A binder at this site on the FMN-dependent NADH:quinone oxidoreductase from Actinomycetota faced a problem of mixed chemistry: nonpolar side chains lay among charged ones and exposed loop backbone, and covering any polar group costs it some of its water. All structures and outcomes here came from computation, so the rankings reflect predictions rather than measured affinities.

Target sequence: MKTLWVRASPKEEHSLSSALAEAFLQAAPSAAVGDVERFSVWSEEMLVFGREAAFAKFAPLYGERRTPEQKQVWSDVLAEIDRVRQFDRLVISSPMWNWHVPHALKAWIDIIVQPMASFTVNERGEHVGTLGAGKPVQLILTRSSAYDGNRADLQDFQRPYLEYVFTMLGYTVETLVVEPTTRWTAEERAQMREAALETARRAGAGLAGGAG

Starting minibinder, 94 residues: MAEKKKNTMKTFKAYGLSKEAKEIAKLLKEKLGYDEEDVVSLLAGMLMAVLSSGGEKMKRKLKKLSKKVIKAASEVKKDEFPKVYVAAIEELDN

The two are predicted to dock like this:
Amino acid sequence: MKTLWVRASPKEEHSLSSALAEAFLQAAPSAAVGDVERFSVWSEEMLVFGREAAFAKFAPLYGERRTPEQKQVWSDVLAEIDRVRQFDRLVISSPMWNWHVPHALKAWIDIIVQPMASFTVNERGEHVGTLGAGKPVQLILTRSSAYDGNRADLQDFQRPYLEYVFTMLGYTVETLVVEPTTRWTAEERAQMREAALETARRAGAGLAGGAG
Amino acid sequence: MAEKKKNTMKTFKAYGLSKEAKEIAKLLKEKLGYDEEDVVSLLAGMLMAVLSSGGEKMKRKLKKLSKKVIKAASEVKKDEFPKVYVAAIEELDN
């Protein structure tokens, strides 16, 4: 059993979403999470999906062979997909940035969502996710405002986007949302933080080993 | 790599075109000097080029494209193949 913890917050000790994921994982049964590998989308280990990766993607559309540089870059993209495939569970912690995900998380998603590598096409021409294979993904999301339907002027593009993408890739998705995270006194913020951590611990403690 | 190859060949098989996919791979390697990764990527690209058609249209277009690619790969020099390949894709919508 192997779990990949993908961290989308660049904040170290000040990240609530990261603290929630840590509490979730520490409370979880060892049989449910096993060995936990930590991966920050902000780390130097994160691939750069830049111009050469895009050119490597486009070359076969024109019947062309890739250059050696393009082959190396594309090999790295496919290797990241294969690495993610080796995990039995994903935990993805993320704040909301500009009503969406942080750009570095989006870049990682652009790396791992690739035709015929992480999804296929069935005989009806429909997209079928192959990366997830029914495996669990736990989303742990924070946002400064509440998106509970009481504010018509607010739109949540973080949760629906992430749930769609990982469901499409074939994962079984669970979501923990903590909101709002601002507009508290210091004492209220400490109480909110403690309650959120306990919710994350309870969710982690409730995990089974991924069998449906 | 290995997963992409498996998915690509399984999809061609699901459309009844395993023989064509194998022939294309052979010609690309032997006559045009493509390595395994380039072959798999081109086959995957063929699938994506016809994907929006769906169902029986996709099967028919994939078969037509496969025949054109086999002909091009057996007859055309490697420097000319990409141009002929793109033309074949563009003709699918006629």
């Amino acid at each position: 059993m192997k779990t990949l913890w993908v961290r989308a917050s660049p904040k170290e000790e000040h990240s609530l979403s990261s603290a929630l994921a840590e509490a979730f994982l520490q409370a979880a049964p060892s049989a449910a999470v096993g060995d936990v590998e930590r991966f920050s989308v902000w780390s130097e280990e994160m691939l750069v999906f830049g111009r050469e990766a895009a050119f490597a993607k486009f070359a076969p559309l024109y019947g062309e062979r890739r250059t050696p540089e393009q082959k190396q870059v594309w090999s790295d993209v496919l290797a990241e997909i294969d690495r993610v495939r080796q995990f039995d569970r994903l935990v993805i912690s993320s704040p909301m940035w500009n009503w969406h995900v942080p750009h570095a998380l989006k870049a990682w998603i652009d790396i791992i969502v690739q035709p015929m590598a992480s999804f296929t096409v069935n005989e009806r021409g429909e997209h079928v996710g192959t990366l997830g294979a029914g495996k669990p993904v736990q989303l742990i999301l924070t946002r400064s405002s509440a998106y509970d339907g009481n504010r018509a002027d607010l739109q949540d593009f973080q949760r629906p986007y992430l749930e769609y993408v990982f469901t499409m890739l074939g994962y079984t998705v669970e979501t923990l949302v903590v909101e709002p995270t601002t507009r508290w006194t210091a004492e209220e913020r400490a109480q909110m933080r403690e309650a959120a951590l306990e919710t994350a611990r309870r969710a982690g403690a409730g995990l089974a080993g991924g069998a449906g | 790599m290995a997963e992409k190859k498996k998915n690509t060949m399984k999809t061609f098989k699901a459309y009844g075109l395993s023989k064509e996919a194998k022939e294309i791979a052979k010609l690309l390697k032997e006559k045009l000097g493509y390595d395994e990764e380039d072959v798999v990527s081109l086959l995957a690209g063929m699938l994506m080029a016809v994907l929006s058609s769906g169902g029986e249209k996709m099967k028919r277009k994939l078969k037509k494209l496969s025949k054109k690619v086999i002909k091009a790969a057996s007859e055309v020099k490697k420097d000319e193949f990409p141009k002929v390949y793109v033309a074949a894709i563009e003709e699918l919508d006629n």

Each candidate was made from the template, the best design up to that point, and compared with it. Substitutions always refer to the binder.

K4Y, in helix 1, ranked better and became the template. The lysine had lain against target M116 and A117, close to the like charge of R66. Tyrosine kept the first two contacts and also reached target W74 and L78. Relief of repulsion and wider nonpolar packing probably both contributed.

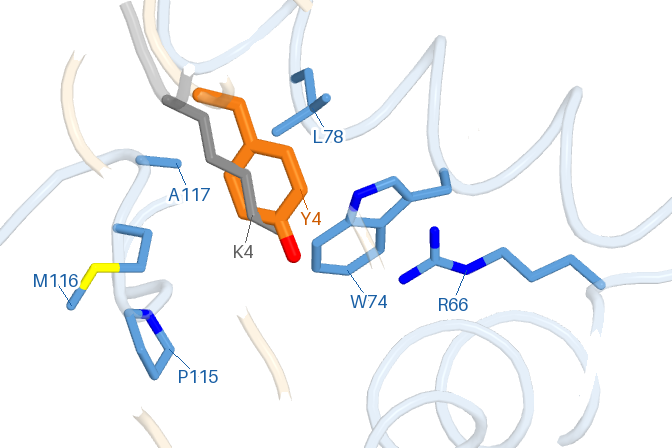
K4Y near target R66, W74, L78 and M116, with the old side chain gray, the new one orange and target residues blue. Each close-up shows one of several predicted models, with close polar atoms joined by dashes; the description keeps to bonds found in a majority of the models.

E3V/T11I left predicted binding unchanged and was set aside. In helix 1, valine rested against target R85 as glutamate had, while isoleucine turned threonine's marginal contacts with target M116 and V121 into fuller ones. The added nonpolar surface brought no net benefit.

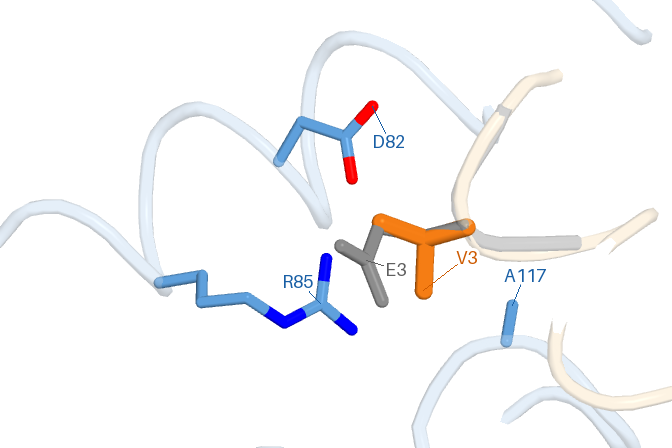
E3V beside target D82, R85 and A117.

Y15F/Y34W was predicted to strengthen binding, and both substitutions were carried forward. In helix 1, phenylalanine gave up tyrosine's hydrogen bonds to the target backbone at N122 and G125 but stayed against V121 and E123, suggesting that the hydroxyl was dispensable. At loop position 34, tryptophan kept the contact with target R65, and its broader ring may have suited the flat, cationic end of arginine. Neither substitution could be credited alone.

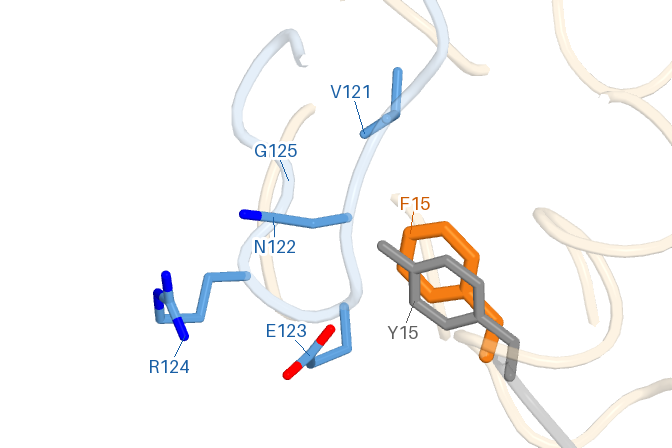
Y15F alongside target residues V121 to G125.

T8V/L51M ranked about level with the template, which was retained. Valine in helix 1 leaned on target M116, which threonine had only grazed. Methionine in helix 3 kept leucine's contact with target V121 and traded P115 for F119, apparently an even exchange of nonpolar partners.

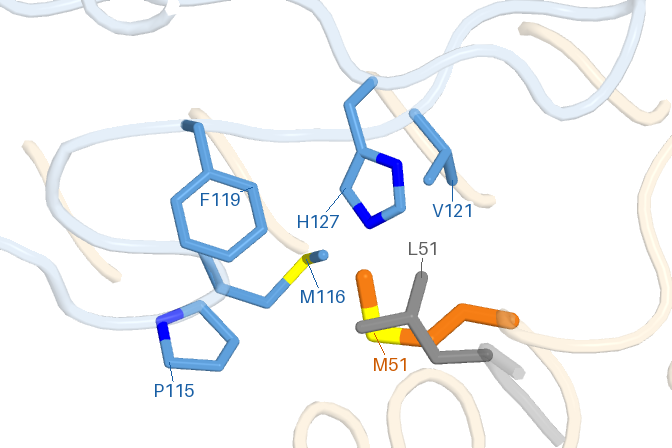
L51M among target P115, M116, F119 and V121.

With Y85M, in helix 5, predicted binding was unchanged, and tyrosine stayed. Methionine still covered target Y62 and G63, but lost the L61 contact and the hydrogen bond to the P60 backbone. Neither the ring nor that bond seemed essential.

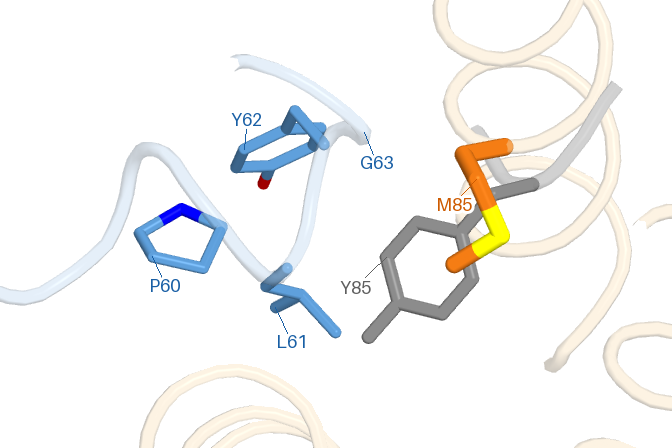
Y85M next to target P60, L61, Y62 and G63.

L42F/G55D made no appreciable difference to the ranking and was not kept. Phenylalanine in helix 3 met only target G63, as leucine had. The loop glycine had brushed target R124 and G125, whereas aspartate found no lasting partner, so a nearby arginine did not guarantee a salt bridge.

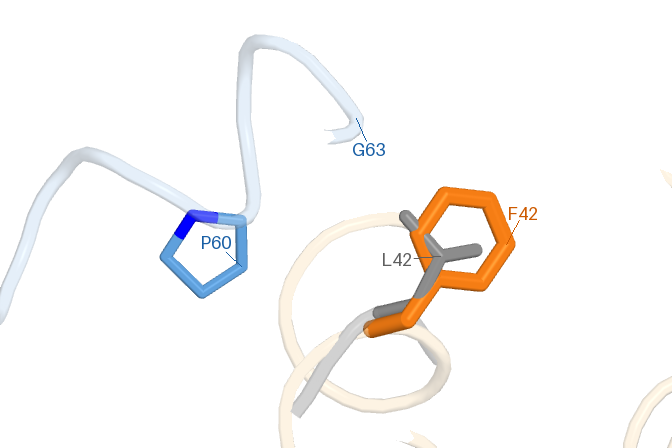
L42F with target P60 and G63.

L51F ranked about the same, leaving the template in place. The ring retained leucine's contacts with target P115 and V121 and added M116 and F119. This patch seemed to accept several hydrophobic shapes without rewarding extra bulk.

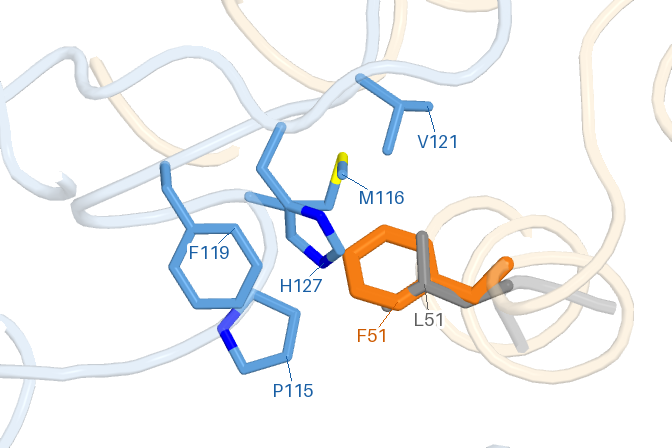
L51F amid target P115, M116, F119 and V121.

N7L/D38Q was predicted to weaken binding and was dropped. Asparagine in helix 1 had hydrogen-bonded to the backbone of target M116; leucine touched M116, A117 and T130 but could not replace that bond. In helix 3, glutamine exchanged aspartate's salt bridge to target K71 for a hydrogen bond to R65. Either loss could explain the decline.

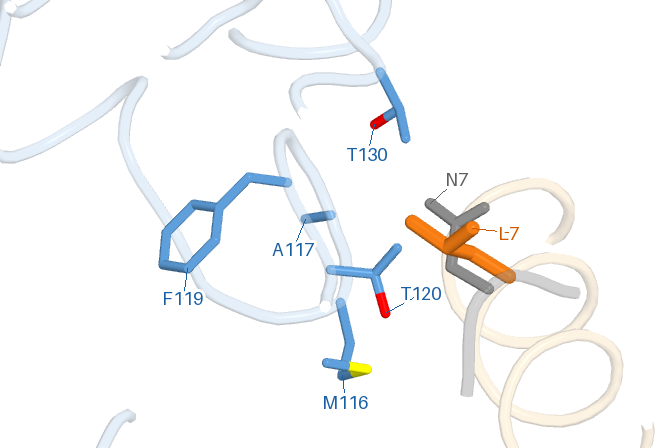
N7L near target M116, A117, T120 and T130.

T8M/F15R ranked far worse and was discarded. Methionine made no persistent contact from the already peripheral position 8. Arginine replaced phenylalanine's packing against target V121 and E123 with hydrogen bonds to the V121 and N122 backbone. Binder Y4 also lost contact with target W74, and binder N7 its packing against target M116, suggesting that helix 1 sat less snugly.

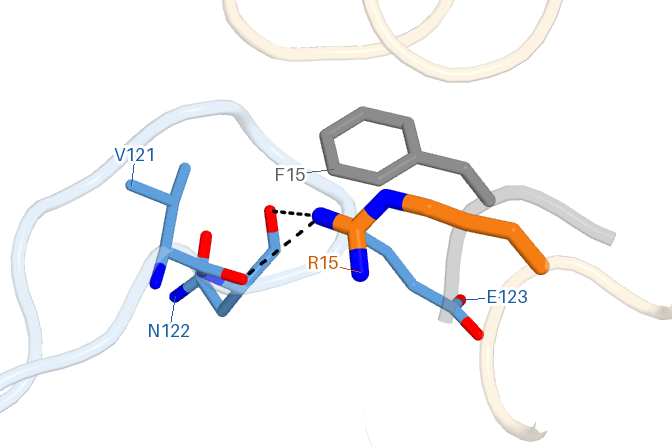
F15R beside target V121, N122 and E123.

Predicted binding was sharply reduced by T11W/D38W, so the template stood. Tryptophan at 11 spread beyond target M116 to F119, T120 and V121. At 38, it hydrogen-bonded to the backbone of target G63 but forfeited the K71 salt bridge, and binder D35 switched from target K71 to R65. The lost charge pairing, or the strain of fitting two large rings, may have outweighed the new contacts.

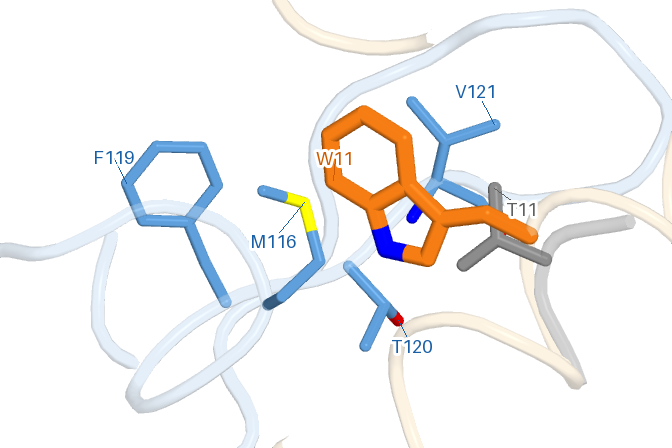
T11W with target M116, F119, T120 and V121.

L51M/K78E improved predicted binding and became the template. Methionine kept target V121 but lost P115. In helix 5, lysine had placed a positive charge near target R65, and glutamate turned that repulsion into a salt bridge. Since L51M had earlier been part of a neutral pair, charge reversal was the likelier cause, although it was not tested alone.

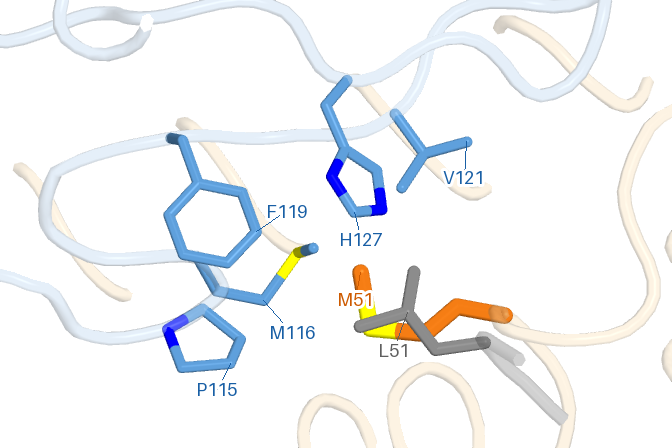
L51M shown with target P115, F119, V121 and H127.

F15T/W34R ranked far below the template and was abandoned. It removed the rings that had lain against target N122 and E123 at one spot and R65 at another, and may have set two arginines side by side. The binder could not be placed reliably on the target, so new contacts could not explain the result.

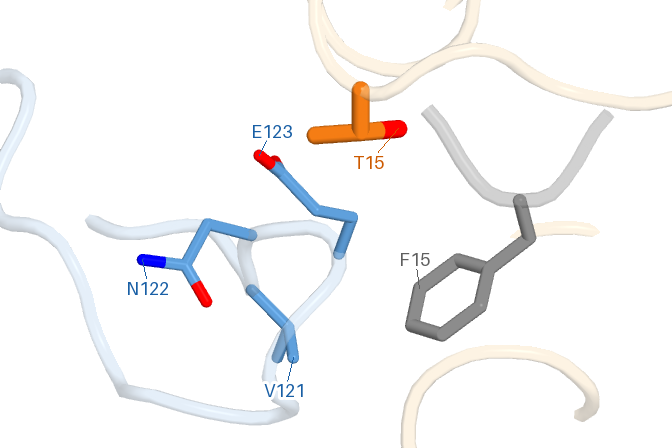
F15T, with the variant laid onto the earlier design's pose, near target V121, N122 and E123.

E78L left predicted binding essentially unchanged, and glutamate was kept. Leucine lay against target R65 without the salt bridge. This suggested that being rid of the lysine mattered more at this position than forming an ion pair.

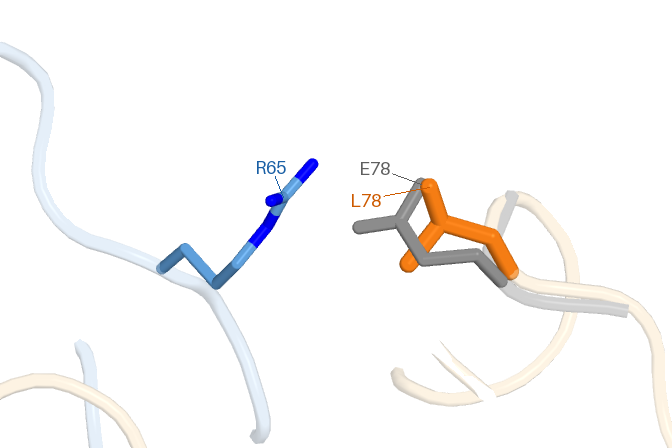
E78L next to target R65.

T11Y/W34Q was predicted to weaken binding greatly and was not adopted. Where threonine had made only glancing contact, tyrosine pressed on target T120 and V121 and hydrogen-bonded to the V121 backbone, while neighboring binder residues N7 and F15 lost some packing. Glutamine still touched target R65, but offered no aromatic face. Crowding at 11, loss of the ring at 34, or both may have been responsible.

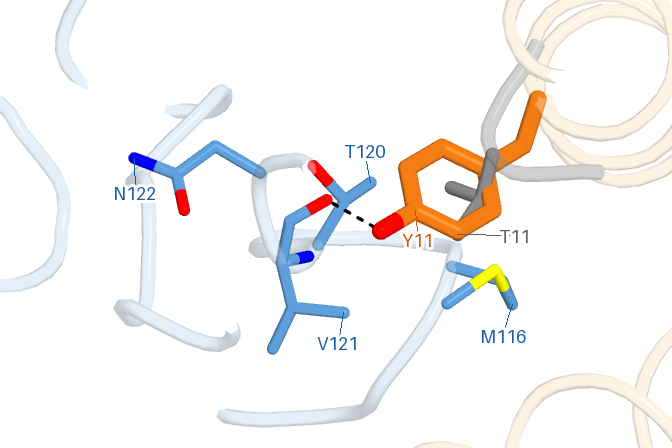
T11Y among target M116, T120, V121 and N122.

G45W, in helix 3, ranked worse, and glycine was retained. Glycine had scarcely reached target P60 and L61; tryptophan contacted both, along with K57 and F58, and hydrogen-bonded to the K57 backbone. However, binder L42 and M48 lost contacts, and binder Y85 its hydrogen bond, as though the ring had wedged the surfaces apart.

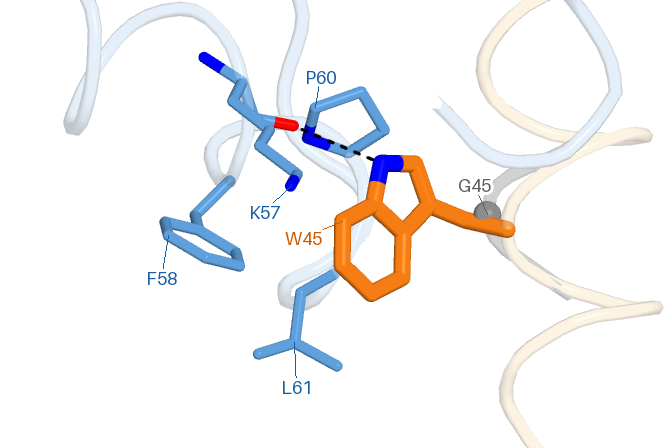
G45W beside target K57, F58, P60 and L61.

The best design overall carried K4Y/Y15F/Y34W/L51M/K78E. It ranked far better than the start, and its interface was predicted with confidence.

Final sequence: MAEYKKNTMKTFKAFGLSKEAKEIAKLLKEKLGWDEEDVVSLLAGMLMAVMSSGGEKMKRKLKKLSKKVIKAASEVKEDEFPKVYVAAIEELDN

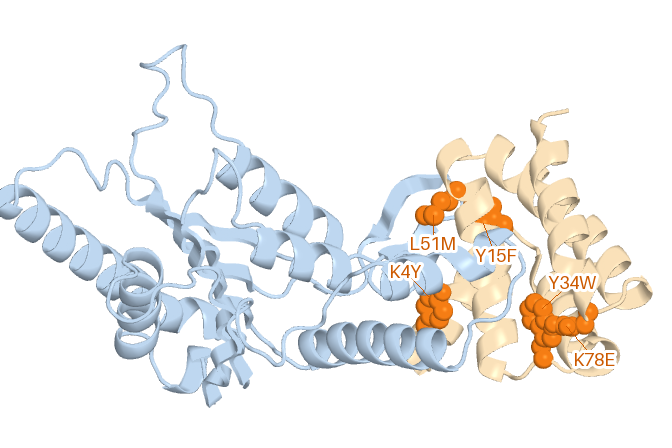
The final complex, with the target pale blue, the binder pale orange and side chains that differ from the start as orange spheres.

The predictions favored a binder with aromatic side chains at three positions: tyrosine at 4 against target W74, L78 and M116, phenylalanine at 15 against target N122 and E123, and tryptophan at 34 against target R65. They also favored keeping binder N7 for its hydrogen bond to the target backbone, and binder D35 and D38 for pairing with target K71, although the evidence for 7, 15, 34 and 38 came from paired substitutions, and 35 was never varied. Position 78 accepted glutamate or leucine, and positions 51 and 85 tolerated other largely nonpolar side chains.

The features to avoid were lysine at 4, and probably at 78, beside the target's arginines, and tryptophan at 45. Candidates with large rings at 11, or with polar, nonaromatic residues at 15 or 34, also ranked far worse. Added contact appeared to be of little value when it displaced interactions already in place.